# Reading a nanobody interface on a MerR-type domain, one change at a time

The target is an HTH merR-type domain-containing protein from an unclassified member of Candidatus Omnitrophota. MerR-type proteins are typically DNA-binding transcription regulators. The binder is a nanobody, a single antibody domain that reaches its target mainly through three loops, CDR1, CDR2 and CDR3. Both chains are numbered sequentially from their first residue.

Every structure and every binding effect described here is a computer prediction; none has been measured.

Target sequence: MDDNLVSIEQLAKMLGVSTATINYYTNLGLFKVTDRRGNARLYQKDIAKKLHEQIRQLRKQGYSLRVIQERLDKGYSI

Starting nanobody sequence: QVQLQESGGGLVQAGGSLRLSCAASGTILALHAVGWYRQAPGKQREWVAGISFSDRTEYADFVKGRFTISRDNAKNTVFLQMNSLKPEDTAVYYCNRYDVETRTPYGPWGKGTQVTVSS

Predicted starting complex, target first:
Amino acid sequence: MDDNLVSIEQLAKMLGVSTATINYYTNLGLFKVTDRRGNARLYQKDIAKKLHEQIRQLRKQGYSLRVIQERLDKGYSI
Amino acid sequence: QVQLQESGGGLVQAGGSLRLSCAASGTILALHAVGWYRQAPGKQREWVAGISFSDRTEYADFVKGRFTISRDNAKNTVFLQMNSLKPEDTAVYYCNRYDVETRTPYGPWGKGTQVTVSS
Repeated sequence: MDDNLVSIEQLAKMLGVSTATINYYTNLGLFKVTDRRGNARLYQKDIAKKLHEQIRQLRKQGYSLRVIQERLDKGYSI
Repeated sequence: QVQLQESGGGLVQAGGSLRLSCAASGTILALHAVGWYRQAPGKQREWVAGISFSDRTEYADFVKGRFTISRDNAKNTVFLQMNSLKPEDTAVYYCNRYDVETRTPYGPWGKGTQVTVSS
């Protein structure tokens, strides 16, 4: 089993956010469902943790989540 | 520090296939757009294919339909599946993170992996 894969509930607890926030980030394409185990959606925790920190920093600078997604997709260096 | 290691190259007959791998340390490739570049003897390094943060793929016209870029975020690795190889594909192949709009690589470069296609 890959210890780096976590459920939405585990990820929410690790990041200190609600599962609704995780769902919102997933719908925006900021977080990616990496795998499924049965019906549970699984996320890569190392990737999600790093993304969450980057999102927090850019939000502090005044960027919207839409703009953050666009920056990431254009490959801008962070 | 960021290090990229390309592998999977070799000698293959025209019409054959190879799968290149790009493994990274010091960066999480899943957070970036990643591209493959190649450099043949006496030519400038050129962009071949790229995969964006959202997994959209793009290909140079000279490889379209023959090459497929993909990634495995769990392994921090990007791949280039190369089918229907031609002698013109002979080059050293490199991966790098890059700007999607300009196709400008961020460096540093790895050592690359040699692909040689015999006629």

In the starting model, the nanobody covers a site with two characters. One part is largely nonpolar: target Leu30, Ile47, Leu51 and Leu72, with the long side chain of Lys50 beside them. The other is polar and charged: target Lys32, Asp73 and Lys74, leading into Gly75, Tyr76 and Ser77. CDR1 faces the Ile47 to Leu51 helix, CDR2 spans Leu30 to Asp73, and CDR3 lies along Lys74 to Ser77. Each candidate below is compared with the parent sequence, meaning the best design so far.

## 1. p.Asp99Thr

What happens when an acidic residue in CDR3 becomes a small, uncharged one?

Result: the candidate is predicted to bind better than the parent sequence, and the change is carried forward. Asp99 makes only marginal contact with target Lys74 and Tyr76, whereas Thr99 rests against Tyr76. A likely reason is that threonine offers a methyl group to the aromatic ring where aspartate offers a charge. Elsewhere, the backbone of binder Ala74 gains a hydrogen bond to target Gln44.

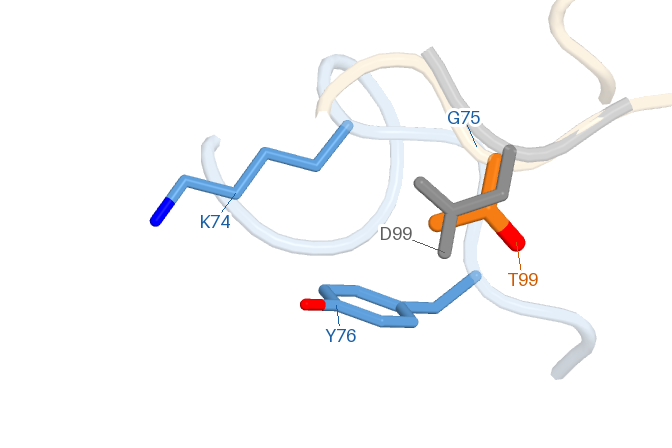
Close-up of p.Asp99Thr near target Lys74, Gly75 and Tyr76, with the old side chain gray, the new one orange and the target's residues blue. Each close-up shows one of several predicted models, with close polar atoms joined by dashes; some don't hold up in repeat predictions, and the text doesn't count them.

## 2. p.Ile28Pro/p.Asp55Phe

Can CDR1 take a proline at position 28 while CDR2 swaps an acid for an aromatic ring at position 55?

Result: the modelled interface deteriorates sharply, so the parent sequence stands. Pro28 still touches target Lys50, as Ile28 does. Phe55 lies against target Lys32 but cannot keep the salt bridge that Asp55 forms with it. Two backbone hydrogen bonds also disappear, from binder Phe53 to Lys32 and from binder Ala74 to Gln44. The lost charge pairing probably contributes, though the two changes cannot be separated.

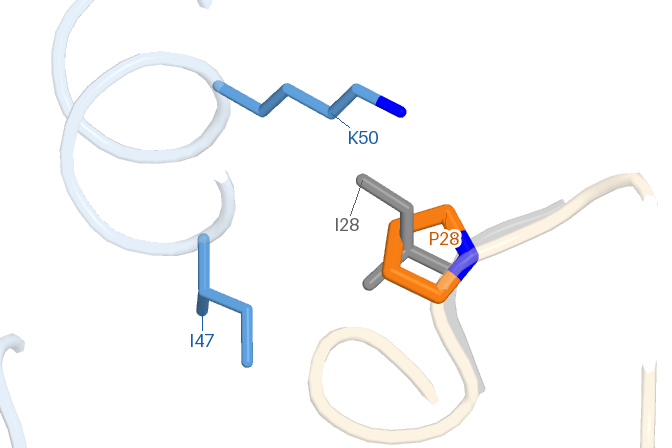
Close-up of p.Ile28Pro beside target Ile47 and Lys50.

## 3. p.Ile28Glu/p.Leu31Glu/p.Tyr106Arg

Do two acids in CDR1 and a basic residue in CDR3 suit this surface?

Result: this candidate scores far below the parent sequence, which is retained. The model finds no dependable placement for it, so only the old contacts can be described. Ile28 lies on target Lys50, Leu31 covers Lys50 and Leu51, and the side chain of Tyr106 hydrogen-bonds to the backbone of Gly75 while touching Ser77. Placing a charge where Leu31 meets nonpolar Leu51 is a plausible problem, but no single change can be blamed.

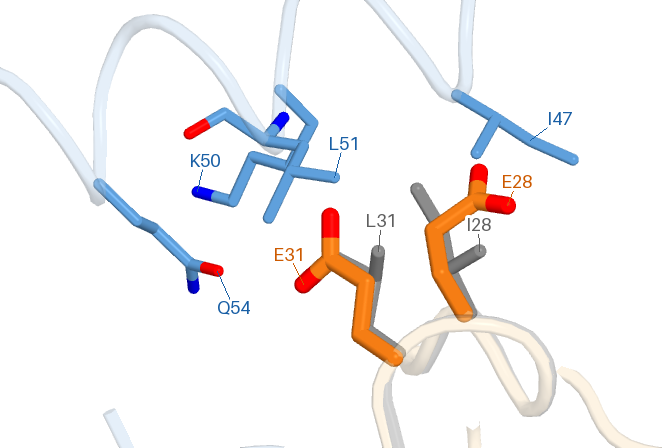
p.Leu31Glu and p.Ile28Glu laid onto the parent pose, with target Ile47, Lys50, Leu51 and Gln54.

## 4. p.Phe53His

At the centre of CDR2, can a smaller, more polar ring replace phenylalanine?

Result: the change is predicted to impair binding severely, and it is not kept. Phe53 packs against target Leu30, Leu51 and Leu72. His53 holds on to Leu72 and to the backbone hydrogen bond with Lys32, and its side chain gains one to the backbone of Gly29, but contact with Leu30 and Leu51 is gone. The polar ring is probably a poorer match for this nonpolar pocket. The salt bridge between binder Arg56 and target Asp73 is lost too, as is Tyr106's contact with Ser77.

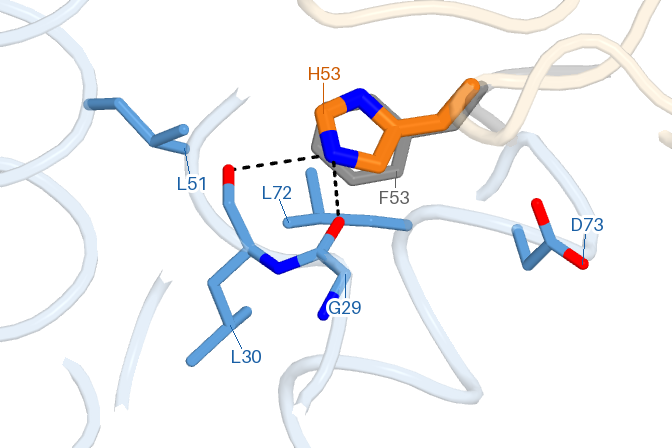
Close-up of p.Phe53His among target Gly29, Leu30, Leu51, Leu72 and Asp73.

## 5. p.Ser52Val/p.Ser54Tyr/p.Asp55Ser

How much of CDR2's polar character can be rewritten at once?

Result: the candidate is predicted to destabilize the complex by a large margin, and the parent sequence is unchanged. No reliable pose emerges. In the parent, Ser52 hydrogen-bonds to target Asp73 and lies against it, Ser54 bonds to Asp73 through both backbone and side chain, and Asp55 pairs with Lys32. Valine's side chain cannot hydrogen-bond, tyrosine is much bulkier than serine, and serine has no charge to offer Lys32. Any of these could matter; the combination does not say which.

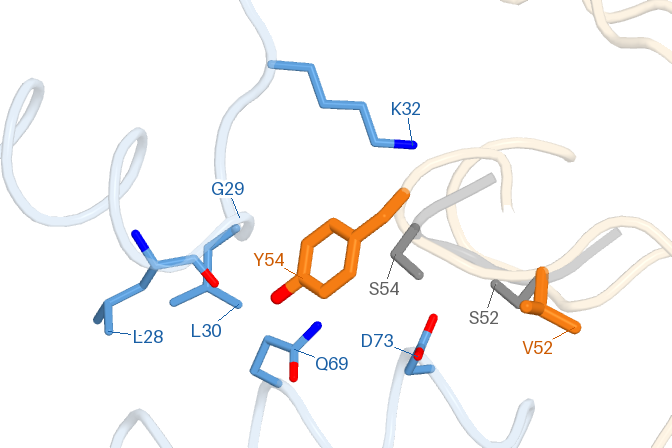
p.Ser54Tyr and p.Ser52Val laid onto the parent pose, with target Leu28, Gly29, Leu30, Lys32, Gln69 and Asp73.

## 6. p.Leu31Asn/p.Tyr98Ile

What if CDR1 gains a polar amide at position 31 while CDR3 loses an aromatic ring at position 98?

Result: the modelled interface is far worse, and neither change is carried forward. Again the complex has no trustworthy arrangement. Leu31 covers target Lys50 and Leu51 in the parent, while Tyr98 has only slight contact with Lys74 and Gly75. Asparagine's polarity is a reasonable suspect beside Leu51, but the contribution of Tyr98 remains open.

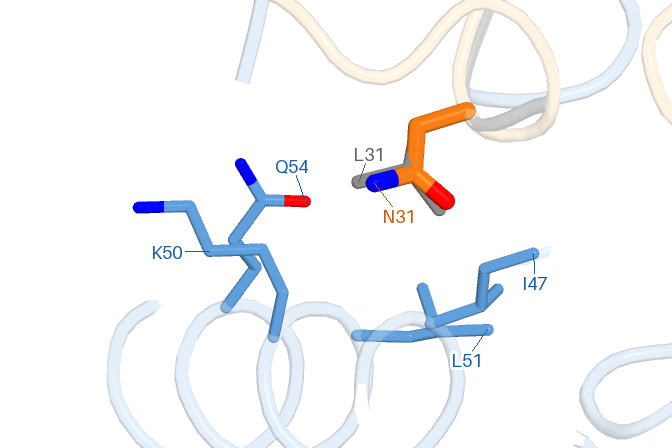
p.Leu31Asn laid onto the parent pose, with target Ile47, Lys50, Leu51 and Gln54.

## 7. p.Thr104Ser

Does trimming one methyl group from CDR3, at a position away from the target, make a difference?

Result: the candidate scores about level with the parent sequence, which stays in place. Neither Thr104 nor Ser104 has a lasting target contact, which fits the flat outcome. The salt bridge between binder Asp55 and target Lys32 is missing from this model, yet the prediction hardly moves. That is a caution against giving this one contact too much weight.

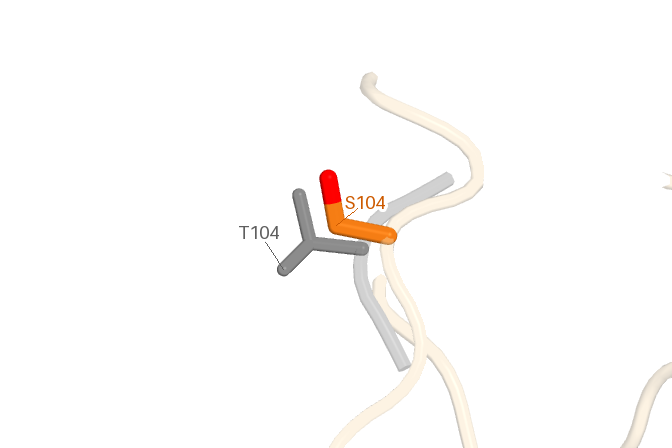
Close-up of p.Thr104Ser, where no target residue is close enough to be drawn.

## 8. p.Phe53Asn/p.Val100Ile

Can position 53 be small and polar if CDR3 gains a slightly larger nonpolar residue at position 100?

Result: the pair is predicted to bind far worse, and the parent sequence persists. The candidate's pose is too uncertain to compare contacts. What is at stake is Phe53's packing on target Leu30, Leu51 and Leu72, and Val100's contact with Lys74, which includes a hydrogen bond between the two backbones. Asparagine cannot replace the nonpolar bulk of phenylalanine, a likely weakness, while the effect of isoleucine is unresolved.

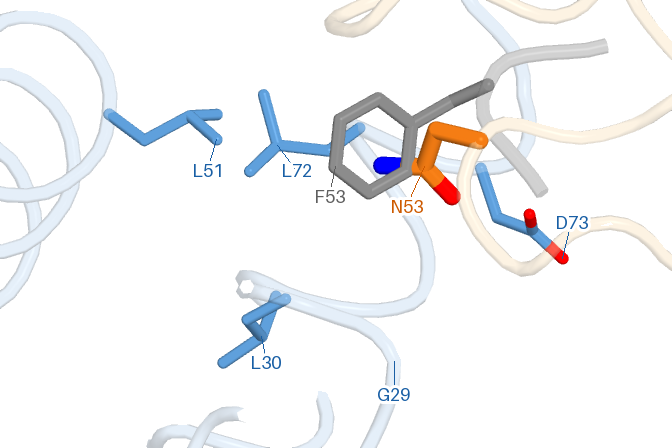
Close-up of p.Phe53Asn with target Gly29, Leu30, Leu51, Leu72 and Asp73.

## 9. p.Arg56Lys

Does it matter which basic residue CDR2 presents at position 56?

Result: hardly at all; the computed binding is essentially unchanged, and the parent sequence keeps its arginine. Arg56 forms a salt bridge with target Asp73, and so does Lys56. The simplest inference is that a positive charge within reach of the aspartate is what counts here.

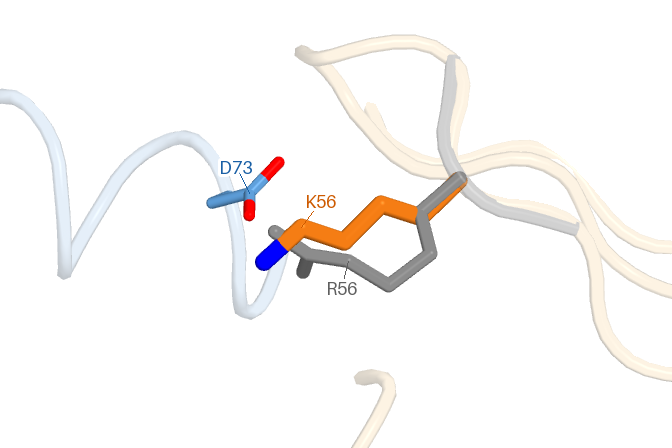
Close-up of p.Arg56Lys facing target Asp73.

## 10. p.Phe53Leu/p.Ser54Val/p.Tyr98Asp

Would a nonpolar but non-aromatic residue serve at position 53, alongside valine at 54 and an acid at 98?

Result: this candidate falls far below the parent sequence in predicted binding and is set aside. It yields no convincing pose. The parent relies on Phe53 against the target's leucines and on Ser54's paired hydrogen bonds to Asp73; Tyr98 only grazes Lys74 and Gly75. Leucine lacks the aromatic ring and valine lacks a side-chain hydrogen bond, so both are plausible costs, but they cannot be told apart.

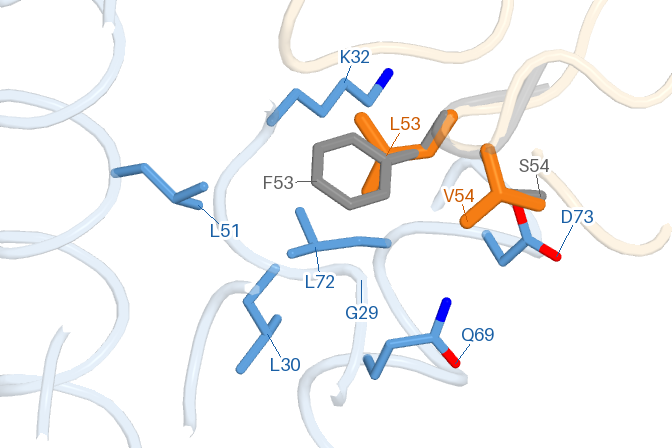
p.Phe53Leu and p.Ser54Val laid onto the parent pose, with target Gly29, Leu30, Lys32, Leu51, Gln69, Leu72 and Asp73.

## 11. p.Leu31Asp

What does an acid at position 31 of CDR1 do when nothing else changes?

Result: the modelled interface deteriorates greatly, and leucine stays in the parent sequence. The nanobody settles in a different pose, where Asp31 hydrogen-bonds to target Gln44 and touches Ile47. Leu31's packing on Lys50 and Leu51 is gone. A charged side chain is probably ill suited to the nonpolar surface that leucine covers, and this time the change stands alone.

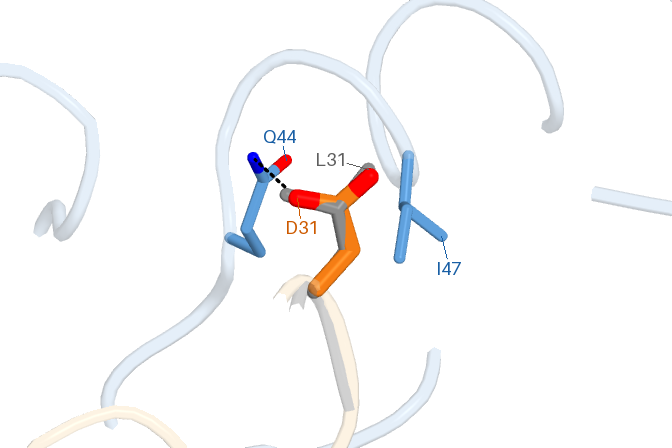
Close-up of p.Leu31Asp with the old binder laid onto the new pose, showing target Gln44 and Ile47.

## 12. p.Ile28Leu/p.Ala30Gly

Can CDR1 be reshaped gently, with a different nonpolar side chain at 28 and none at 30?

Result: the candidate is predicted to improve binding, and both changes join p.Asp99Thr in the parent sequence. Leu28 lies against target Asp46 and Ile47, where Ile28 touched Lys50. Gly30 has only a trace of Ala30's contact with Ile47. Binder Asn73 now packs on Ile47 and Ala74 on Leu5, although Ala74's backbone hydrogen bond to Gln44 and Tyr106's contact with Ser77 are lost. The extra nonpolar contact may explain the gain, with credit shared between the two changes.

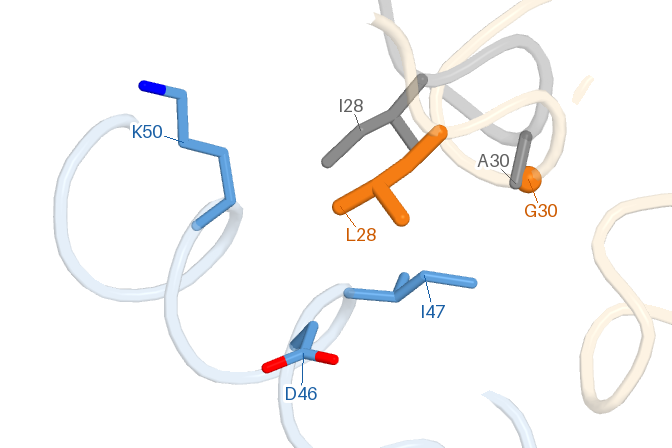
Close-up of p.Ile28Leu and p.Ala30Gly near target Asp46, Ile47 and Lys50.

## 13. p.Leu31Asp/p.Ser54His

Does the revised CDR1 accommodate an acid at position 31, together with histidine at 54 in CDR2?

Result: the complex is predicted to be strongly destabilized, so the parent sequence remains as it was. No pose can be relied on. The parent has Leu31 on target Lys50 and Leu51, and Ser54 hydrogen-bonded to Asp73 through backbone and side chain. The acid is again a poor match for leucine's nonpolar surroundings; whether the larger histidine adds to the damage is unknown.

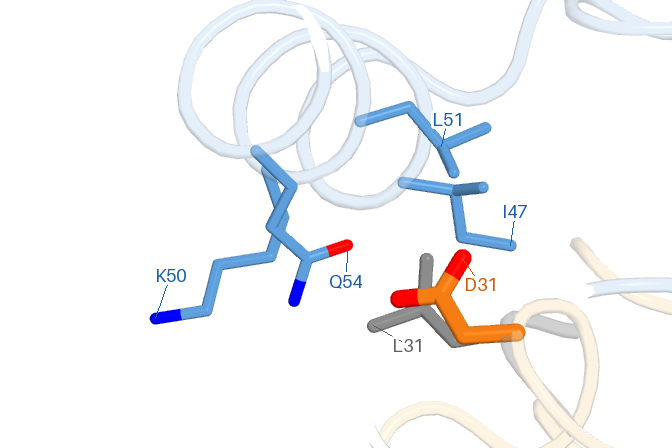
p.Leu31Asp laid onto the parent pose, with target Ile47, Lys50, Leu51 and Gln54.

## 14. p.Thr99Leu/p.Pro105Ala/p.Tyr106Arg

Can CDR3 use a larger nonpolar residue at 99, alanine at 105 and a basic residue at 106?

Result: the candidate scores above the parent sequence, and all three changes are carried forward. Leu99 keeps the contact with target Tyr76. The side chain of Arg106 retains Tyr106's hydrogen bond to the backbone of Gly75 and adds one to Ser77. Position 105 has no stable target contact before or after. The added hydrogen bond is a sensible partial explanation, but the three contributions are not separated.

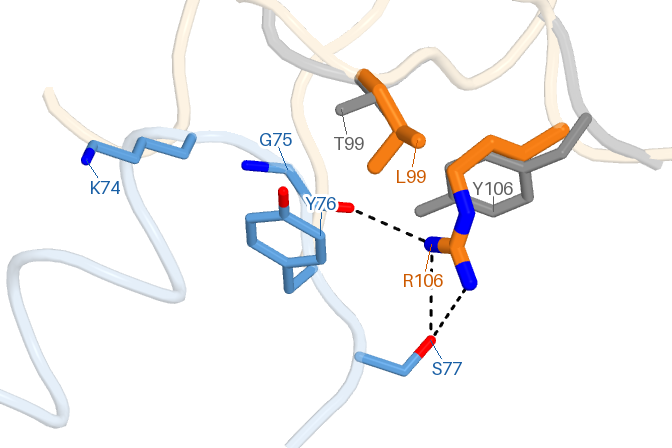
Close-up of p.Thr99Leu and p.Tyr106Arg around target Lys74, Gly75, Tyr76 and Ser77.

## 15. p.Leu28Ile

With Gly30 now in place, is isoleucine as good as leucine at position 28?

Result: the change is predicted to impair binding severely, and Leu28 is kept. The listed contacts do not explain this: both side chains pack on target Asp46 and Ile47. The two residues differ only in where they branch, so shape may matter, but that is a tentative reading.

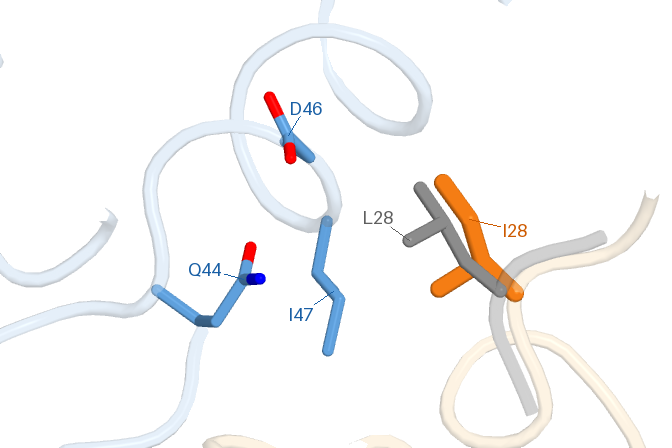
Close-up of p.Leu28Ile beside target Gln44, Asp46 and Ile47.

## 16. p.Ser52Glu/p.Ser54Tyr/p.Tyr98Gln

Can CDR2 carry an acid at 52 and an aromatic residue at 54, with an amide at 98 in CDR3?

Result: the modelled interface is much poorer, and the parent sequence does not change. The predicted placement cannot be trusted. Ser52 and Ser54 both hydrogen-bond to target Asp73 in the parent, while Tyr98 is a marginal neighbour of Lys74 and Gly75. Glutamate would bring a second negative charge towards Asp73, a likely source of repulsion, though the other changes may also contribute.

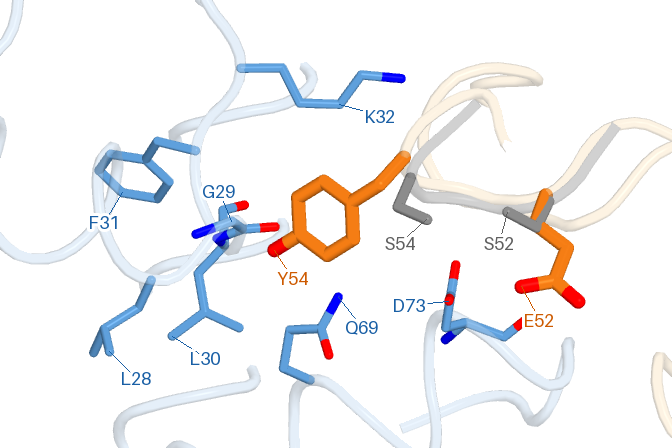
p.Ser54Tyr and p.Ser52Glu laid onto the parent pose, with target Leu28, Gly29, Leu30, Phe31, Lys32, Gln69 and Asp73.

## 17. p.Gly30Arg/p.Phe53Pro/p.Tyr98Ser

What follows from a large basic residue at 30, proline at 53 and serine at 98?

Result: predicted binding is far worse than for the parent sequence, which carries on. The model offers no settled pose. Gly30 barely meets target Ile47, Phe53 fills the space by Leu30, Leu51 and Leu72, and Tyr98 has little contact. Proline lacks the aromatic bulk of phenylalanine, and arginine puts size and charge where there was no side chain. Either could hurt; neither is isolated.

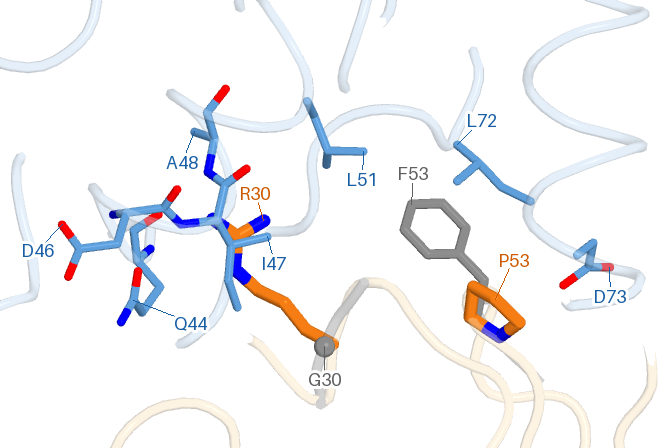
p.Phe53Pro and p.Gly30Arg laid onto the parent pose, with target Gln44, Asp46, Ile47, Ala48, Leu51, Leu72 and Asp73.

## 18. p.Leu99Ser/p.Glu101Met

Can CDR3 give up a nonpolar residue at 99 and a charge at 101?

Result: the candidate is predicted to bind worse, a plain loss rather than a collapse, and the parent sequence is retained. Leu99 packs on target Tyr76, but Ser99 only brushes Lys74. Met101 still lies on Lys74 without the salt bridge that Glu101 makes. The backbone of Phe53 gains a hydrogen bond to Asp73, evidently not enough to compensate. Losing nonpolar contact and a charge pair together fits the decline.

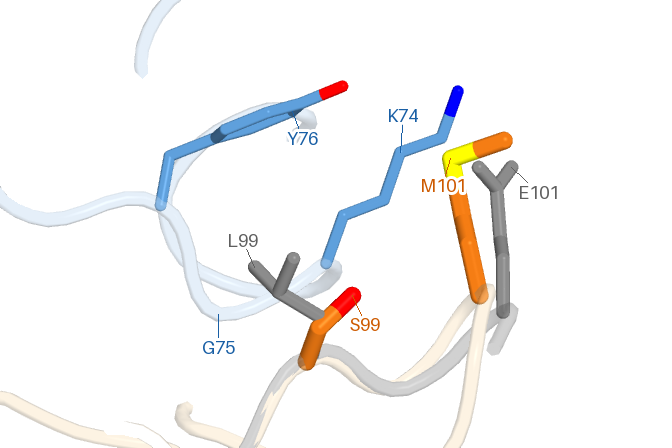
Close-up of p.Glu101Met and p.Leu99Ser near target Lys74, Gly75 and Tyr76.

## 19. p.Phe53Ile

Is a branched nonpolar residue enough at position 53 when it is the only change?

Result: the candidate scores far below the parent sequence, so phenylalanine stays. Ile53 packs on target Leu72 and Asp73 but no longer on Leu30 or Leu51, and its backbone hydrogen bond moves from Lys32 to Asp73. Ser52 gains contact with Asp73, Glu101 gains a hydrogen bond to Tyr76, and binder Arg71 no longer sits close to the like-charged Lys32. These apparent benefits do not rescue the prediction, probably because isoleucine cannot fill the aromatic ring's place.

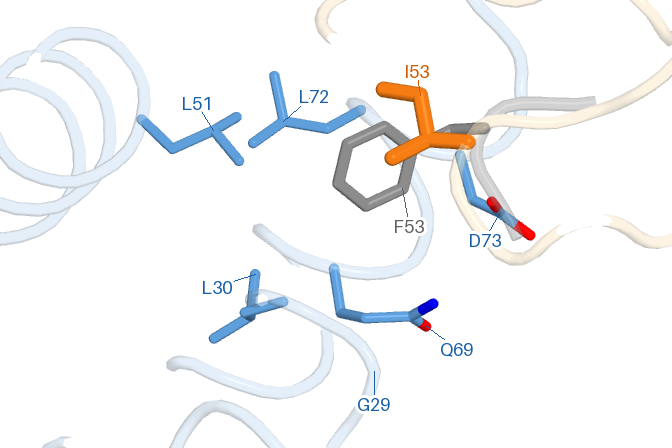
Close-up of p.Phe53Ile with target Gly29, Leu30, Leu51, Gln69, Leu72 and Asp73.

## The best design

The best design is the parent sequence left standing after the last comparison. It differs from the start by p.Ile28Leu/p.Ala30Gly/p.Asp99Leu/p.Pro105Ala/p.Tyr106Arg, and is predicted to bind far better.

Final nanobody sequence: QVQLQESGGGLVQAGGSLRLSCAASGTLLGLHAVGWYRQAPGKQREWVAGISFSDRTEYADFVKGRFTISRDNAKNTVFLQMNSLKPEDTAVYYCNRYLVETRTARGPWGKGTQVTVSS

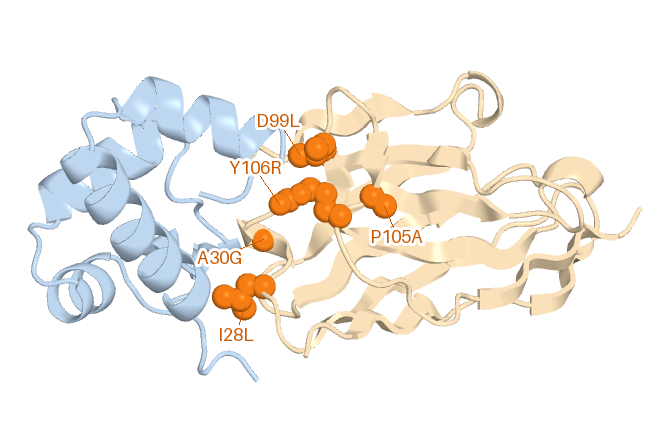
The whole final complex, with the target pale blue, the binder pale orange and the side chains that differ from the start shown as orange spheres.

## What this target wants from a binder

The predictions favor a nonpolar core flanked by well-placed polar and charged groups. Phe53 is the clearest anchor: histidine and isoleucine each fail alone, and asparagine, leucine and proline fail in combinations. Keep a large aromatic, nonpolar side chain against target Leu30, Leu51 and Leu72.

In CDR1, position 31 favors leucine over Lys50 and Leu51. Aspartate fails there alone, and asparagine and glutamate fail in company, so avoid polar or charged replacements. Position 28 favors leucine once position 30 is glycine, although the contacts do not show why isoleucine is so much worse.

Around target Asp73, the predictions favor small hydrogen-bonding serines at 52 and 54 and a positive charge at 56, where arginine and lysine do equally well. Avoid bulky, nonpolar or acidic replacements at the serines, remembering that these were tested only in combinations. Asp55 can pair with Lys32, but its importance is uncertain, since the pairing can vanish without a noticeable penalty.

In CDR3, a nonpolar side chain at 99 suits Tyr76, an acid at 101 suits Lys74, and arginine at 106 can reach Gly75 and Ser77. The evidence for 101 and 106 comes from combined changes. Tyr98 is best left alone for now: every candidate that alters it does far worse, but always with other changes alongside.